Nanobody substitutions against Coenzyme Q-binding protein COQ10 START domain-containing protein

Target: MLLFVRCVTMENAMPQISRTALVPYSAEQMYQLVNDVKSYPQFIPGCTGSRVLESGPTQMTAAVDVSKAGISKTFTTRNTLTSNQSILMHLVDGPFKKLMGGWKFTPLSADACRIEFHLDFEFTNKLIELAFGRIFKELASNMVQAFTTRAKEVYSVA

Starting nanobody, numbered sequentially along the chain: QVQLVETGGGLVQAGGSLRLSCAASGRGVSSATMAWFRQAPGTEREFVALISRGGSTEYADSVKGRFVISRDNDKNMAYLQMNSLKSEDTAIYYCGALVLWYDDSRGQLDFEVYWGQGTQVTVSS

Predicted starting complex, target first:
Amino acid sequence: MLLFVRCVTMENAMPQISRTALVPYSAEQMYQLVNDVKSYPQFIPGCTGSRVLESGPTQMTAAVDVSKAGISKTFTTRNTLTSNQSILMHLVDGPFKKLMGGWKFTPLSADACRIEFHLDFEFTNKLIELAFGRIFKELASNMVQAFTTRAKEVYSVA
Amino acid sequence: QVQLVETGGGLVQAGGSLRLSCAASGRGVSSATMAWFRQAPGTEREFVALISRGGSTEYADSVKGRFVISRDNDKNMAYLQMNSLKSEDTAIYYCGALVLWYDDSRGQLDFEVYWGQGTQVTVSS
């Protein structure tokens, strides 16, 4: 059951995205950057809006608008926050049967870390996949690069 | 606001043919991608065929070569010609429409999928 939906043989049925980068920024710096959802439209290609709907010390609910070629859709996640270590995302609302995943931040030193982005999702149906699938997959595949590039803008003024 | 009404279901012997029709009405249906899905008892609704407003088609492997989807854009109709029917084609057949909407608050197009109530197709041996 679990293998059917996640990681093993089902290349054709269950899309999965996994990206990793080593960056010369602390786990805290990268966690703070990723958790600043309000800023996403400034630098994430395909993201045209974002909103924090609820925020607390261990949870955040956020909505994100993704768009390409003038067509857009909104999805909402509830994020479980472990400060400077991880952000776990679960679907609240959007064009998916399921969406889950998140970020992990592993210190390599005081000034460097490994960031990991992992996402497992399934669209509601074939029509939704036709309309939204390429847009979402491109956005999700480029998330690590978008944050790595943004980190250079925000943190590298030294 | 968007309504889809399926007709043409019924009982047919294996090897026979049926033609399903879907009448679409409401805002945005003339440019919609139209599709047929089906659901047998105890299963998930599965994709059968789709046709874009420009006439591009796609079929599930299980029906390819036997089923033909078509549309009449002037009448906002979609059709499914089902040939060489098998007992495993027995299901409720649903018309679906992927409709684009202009979202005034964001100044961008959005989309939604609408469904009909379905029509029963029963293939007897």

All structures and binding effects here are predicted from computer models, not measured.

1. Is any binding penalty predicted from S to R at position 52 (CDR2) and Q to V at 108 (CDR3)? Result: None; it's a bonus. Binder R52 grazes target L130, where serine had no steady contact. V108 gives up glutamine's hydrogen bond to target S72 but still packs against it, so that bond appears dispensable. This mutant becomes the template, the best design so far, on which further substitutions are made.

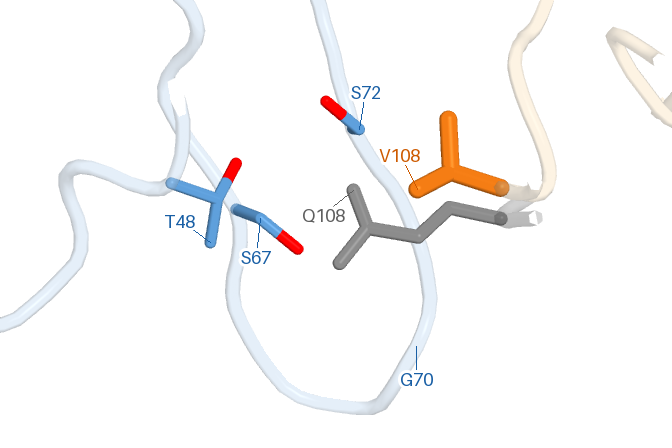
Q to V at position 108 near target G70 and S72, with the old side chain gray, the new one orange and target residues blue. Dashes in these pictures mark polar contacts in a single prediction; the text goes by what most predictions agree on, which may be fewer bonds.

2. Would dropping the mutant with R to S at position 52, F to W at 111 and E to D at 112 (both CDR3) mean missing a better binder? Result: No; predicted binding declines sharply. In the template, F111 lies against target I71, K73, I128, A131 and F132, while E112 forms a salt bridge with target K73. The mutant cannot be placed reliably on the target, so contacts cannot show which substitution is responsible.

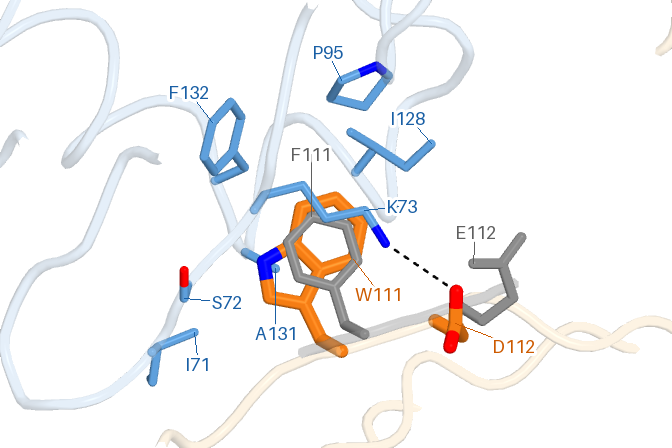
F to W at position 111 and E to D at 112, with target I71, K73, I128 and F132.

3. Should A to L at position 35 (CDR1), with A to F at 97 and L to H at 109 (both CDR3), be avoided? Result: Yes, predicted binding drops steeply. No dependable complex emerges. Both binder alanines sit by target L127, so larger side chains may crowd it. Histidine also puts a polar ring where leucine packed against target I71.

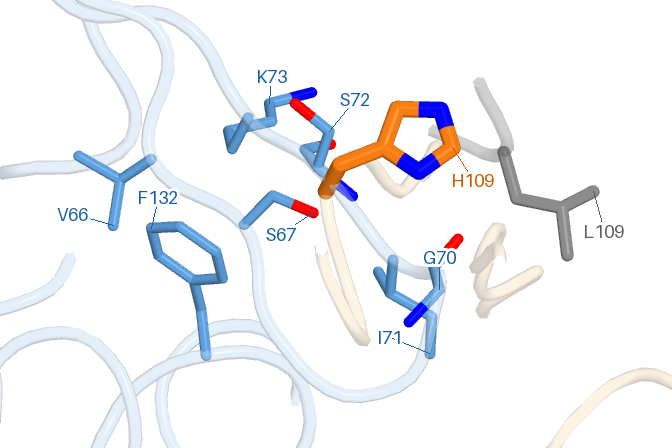
L to H at position 109, overlaid on the template's pose, with target G70, I71 and S72.

4. After T to D at position 33 (CDR1), R to K at 52 and L to Y at 109, does the nanobody bind more or less avidly? Result: Less avidly, the prediction suggests. Binder D33 still brushes target L127 but loses L130, which K52 grazes as arginine did. Y109 makes backbone hydrogen bonds with target G70 and S72 but leaves I71 to binder L100, and F111 loses target A131. A carboxylate beside the target's leucines is one plausible cost.

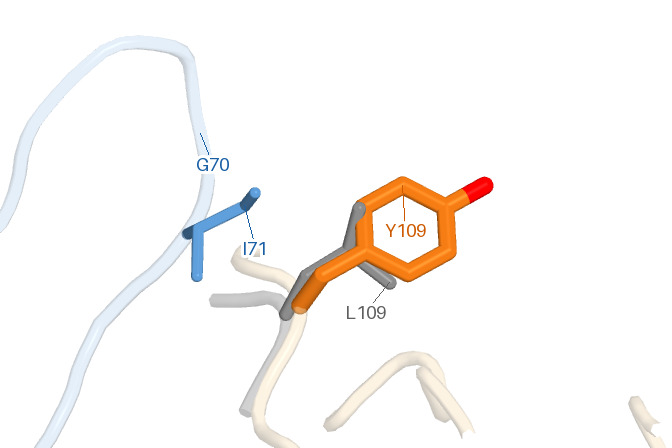
L to Y at position 109, with target G70 and I71.

5. Is there a predicted penalty from R to G at position 106 (CDR3) and L to P at 109? Result: Yes, a penalty. Glycine loses the arginine's hydrogen bond to target S72. P109 keeps a backbone bond to S72 but packs on target G70 in place of I71. Binder L100 picks up I71, and V108 shifts from S72 to G70 and I71. Pairing a flexible glycine with a rigid proline may reshape the loop unfavorably.

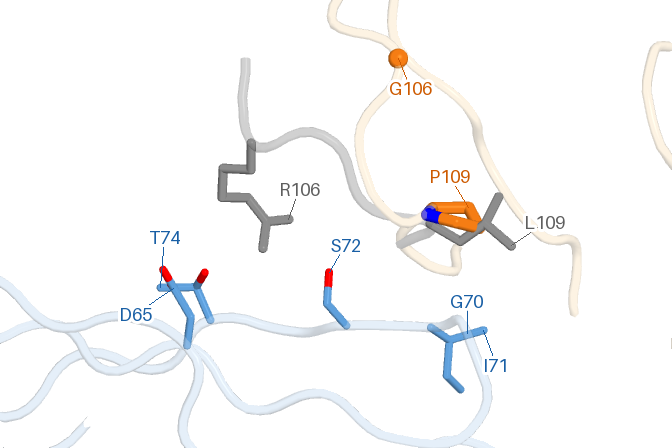
L to P at position 109 and R to G at 106, with target G70, I71 and S72.

6. Would leaving out G to S at position 96, R to K at 106 and V to A at 113, all in CDR3, forfeit a better binder? Result: No, predicted binding declines. Binder S96 skims target L127, as glycine did. K106 trades the bond to target S72 for one to T74 and a salt bridge with D65, but approaches the target's positive R51. A113 only brushes target I128, whereas valine packed on both L127 and I128. Lost hydrophobic contact and charge repulsion could each contribute.

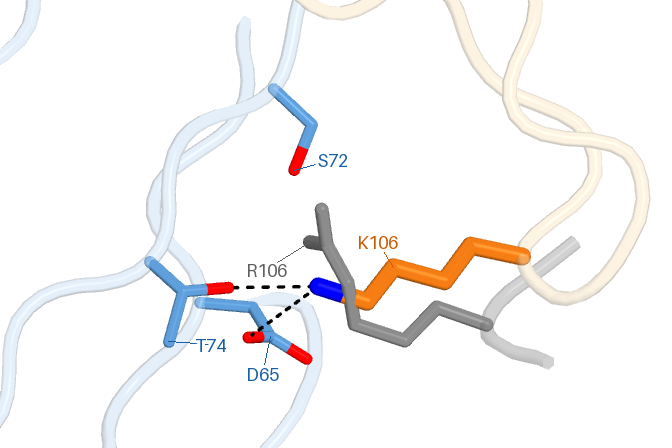
R to K at position 106, with target D65, S72 and T74.

7. Should V to I at position 99, L to Y at 100 and L to Y at 109, all in CDR3, be avoided? Result: No, they boost predicted binding. Binder position 99 has no steady contact either way. Y100 packs against target I71 and A131, where leucine only grazed I71. Y109 retains the packing on I71 and the backbone bond to target S72, and adds one to G70. The rings probably cover this nonpolar surface better, although Y109 also appears in mutant 4 and does not ensure a gain. All three enter the template.

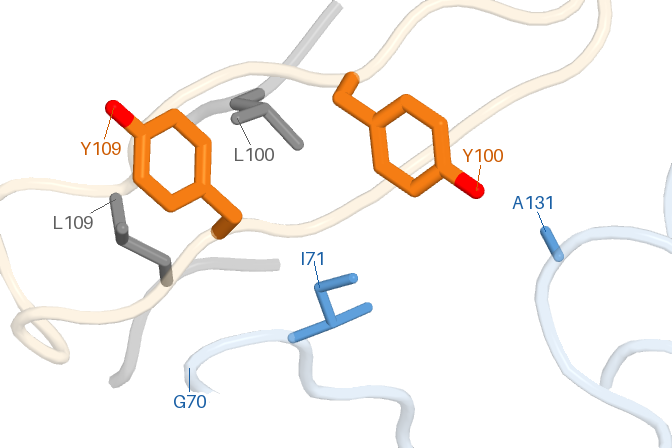
L to Y at positions 100 and 109, with target G70, I71 and A131.

8. With A to M at position 35, R to W at 106 and F to L at 111, is binding more or less avid? Result: Far less avid, by prediction. The model finds no trustworthy binding arrangement. Methionine again adds bulk beside target L127, and leucine may fill the hydrophobic site around target I71, I128 and F132 less well than phenylalanine. Binder R106 only skimmed target S72 and T74, which says little about tryptophan there.

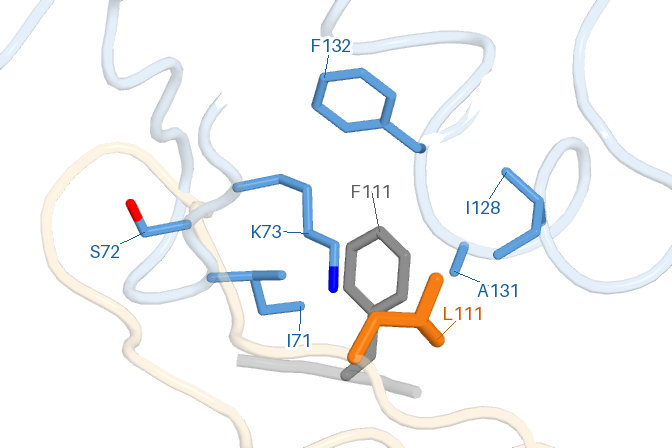
F to L at position 111, overlaid on the template's pose, with target I71, I128 and F132.

9. Any predicted penalty from E to Q at position 58 (CDR2), Y to V at 100 and V to F at 108? Result: Yes, a large one. Neutral Q58 reduces the binder's salt bridge with target K126 to a hydrogen bond, and V100 keeps target I71 but loses A131. F108 packs on target G70 as well as S72, while binder R52 and Y109 gain packing on target L130 and G70, respectively. These additions apparently cannot offset the lost charge pair and ring.

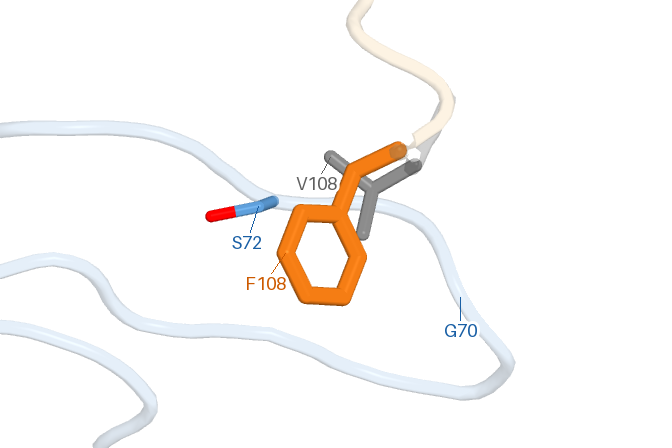
V to F at position 108, with target G70 and S72.

10. Would discarding S to T at position 31 (CDR1), A to G at 35 and E to D at 112 mean missing a better binder? Result: Yes, keep them; the mutant is predicted to bind better. Binder D112 forms a salt bridge with target K73, which the longer glutamate no longer holds in the template. Position 31 stays out of steady contact, and G35 gives up alanine's packing on target L127. Binder F37 gains target K126, while Y100 loses target A131. The restored charge pair may explain the gain, though it is not tested alone. This mutant is the new template.

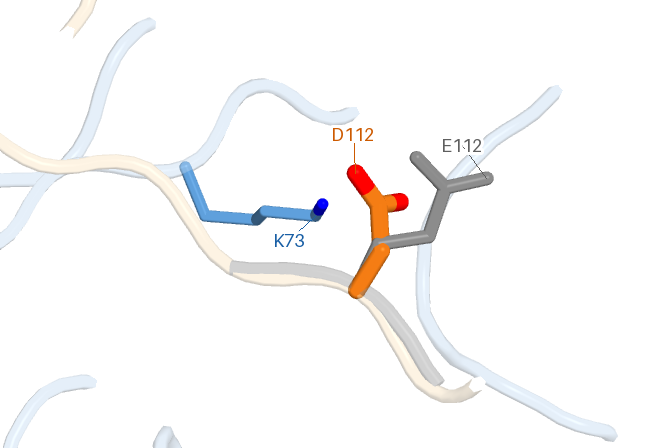
E to D at position 112, with target K73.

11. Should V to T at position 108, F to W at 111 and V to T at 113 be avoided? Result: Yes, predicted binding drops. Binder T108 trades packing on target S72 for a hydrogen bond and packs on G70. W111 keeps most of phenylalanine's contacts but exchanges target I71 for P95. T113 only skims target N125, L127 and I128, suggesting that a hydroxyl suits the two hydrophobic residues less than valine's methyl. Elsewhere, binder R106 bonds to target T74, and W115 gains target L127 as L50 loses it.

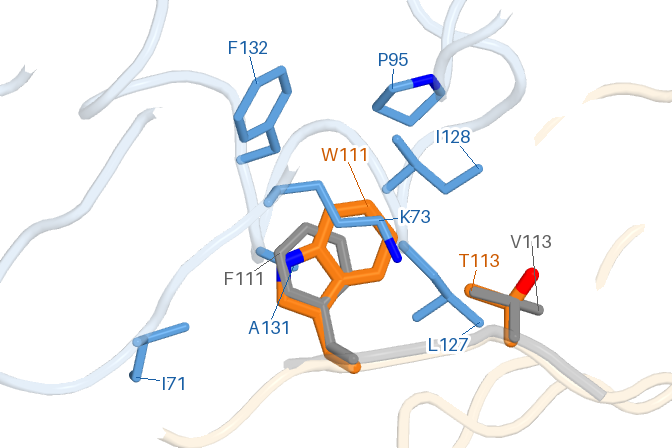
F to W at position 111 and V to T at 113, with target I71, P95, L127 and I128.

12. After Y to E at position 109 and F to G at 111, does the nanobody bind more or less avidly? Result: Much less avidly, the model indicates. No credible complex forms. Glycine removes the ring that spans the target's strand (I71, K73) and helix (I128, A131, F132), and glutamate replaces another ring on I71 with a charge. Either could undermine the hydrophobic center of the interface.

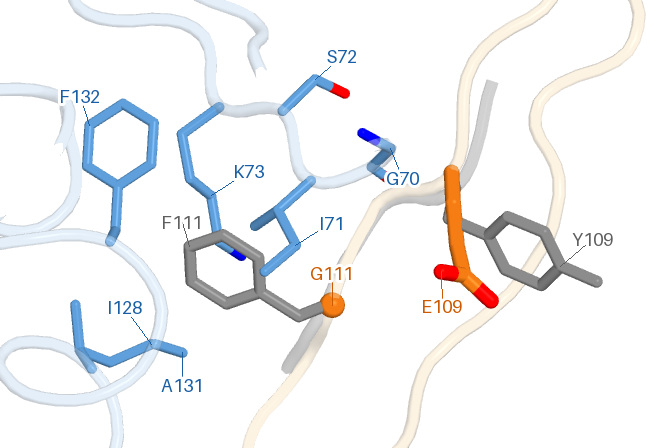
F to G at position 111 and Y to E at 109, with target I71, K73, I128 and F132.

13. Is a penalty expected from L to N at position 50 (CDR2), R to K at 106 and V to I at 113? Result: Yes, a heavy one. Binder L50 packed against target K126 and L127, whereas polar N50 merely brushes them and L130. F37 loses K126 and L98 loses L127, though E58 gains packing on K126. Since I113 preserves valine's contacts and K106 adds a hydrogen bond to target T74, position 50 is the likeliest cause.

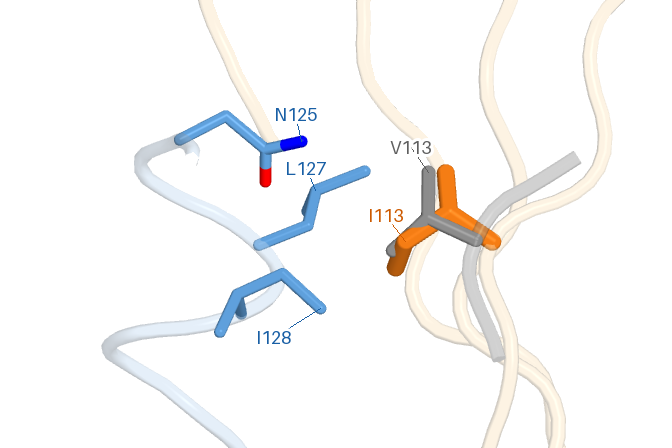
V to I at position 113, with target N125, L127 and I128.

14. Would omitting L to S at position 50, L to K at 98 (CDR3) and V to Y at 113 sacrifice a better binder? Result: No; predicted binding falls sharply. The mutant has no convincing placement. All three original binder residues pack on target L127, with L98 also reaching A131. A small polar group, a charge and a bulky ring probably disrupt that close hydrophobic fit.

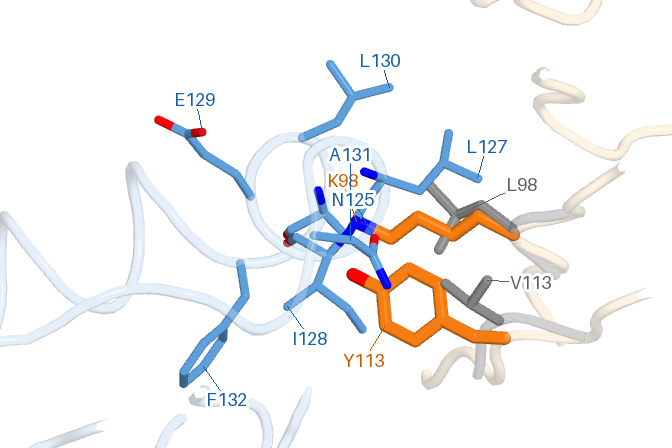
V to Y at position 113 and L to K at 98, overlaid on the template's pose, with target L127, I128 and A131.

15. Should R to Y at position 52 and E to R at 58 be avoided? Result: Yes, predicted binding weakens. Binder Y52 packs on target L130 more fully than arginine did. However, R58 loses the salt bridge with target K126 and finds no other steady partner, and binder L50 loses K126 too. As in mutant 9, removing the acid opposite this lysine seems costly.

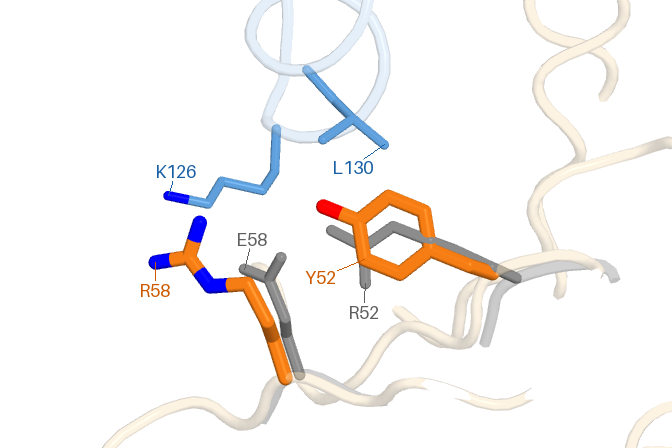
E to R at position 58 and R to Y at 52, with target K126 and L130.

16. With T to Y at position 33, Y to L at 100 and G to N at 107 (CDR3), is binding more or less avid? Result: Far less avid, according to the model. No reliable complex is found. Tyrosine may be too large where binder T33 rests on target L130. L100 removes a ring from target I71, although earlier templates tolerate leucine there. Binder G107 has no steady contact, so any effect of replacing it is unexplained.

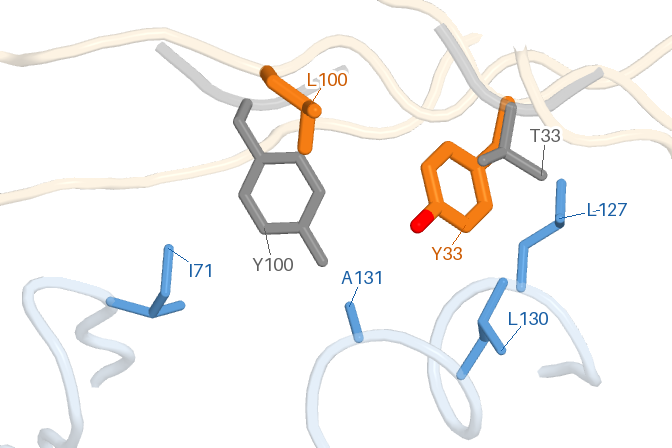
T to Y at position 33 and Y to L at 100, overlaid on the template's pose, with target I71 and L130.

The best design overall is mutant 10, which also carries the substitutions of mutants 1 and 7. It has a confidently modelled interface and is predicted to bind far better than the starting nanobody.

Final sequence: QVQLVETGGGLVQAGGSLRLSCAASGRGVSTATMGWFRQAPGTEREFVALIRRGGSTEYADSVKGRFVISRDNDKNMAYLQMNSLKSEDTAIYYCGALIYWYDDSRGVYDFDVYWGQGTQVTVSS

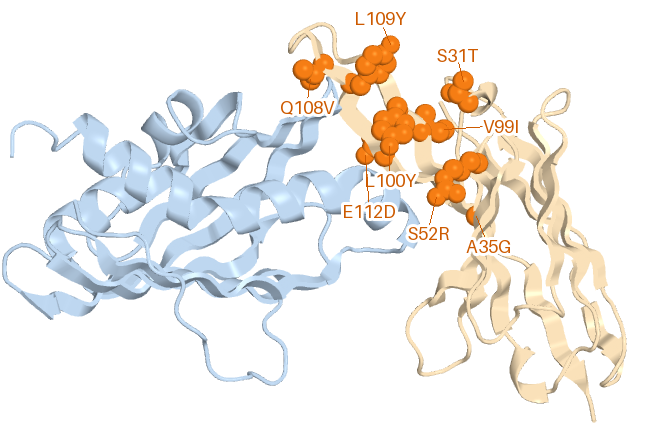
The whole final complex, with the target pale blue, the binder pale orange and side chains that differ from the start as orange spheres.

Because the substitutions come in groups, preferences at single positions are inferences. The predictions favor hydrophobic cover for the target's helix: binder F37, F47 and L50 around target K126 and L127, L98 and V113 on L127 and its neighbors, and a compact T33 on L130. They favor phenylalanine at binder position 111, wedged between that helix and the target's strand. Along the strand, they favor tyrosines at 100 and 109 against target I71, with the backbone of 109 bonded to target G70 and S72.

Around this core, the predictions favor acids facing the target's lysines: binder E58 with K126, D110 and D112 with K73, and E44 with K97. They disfavor bulk at binder positions 33 and 35, polar or charged side chains at 50, 98 and 113, replacement of F111, and loss of the negative charge at 58.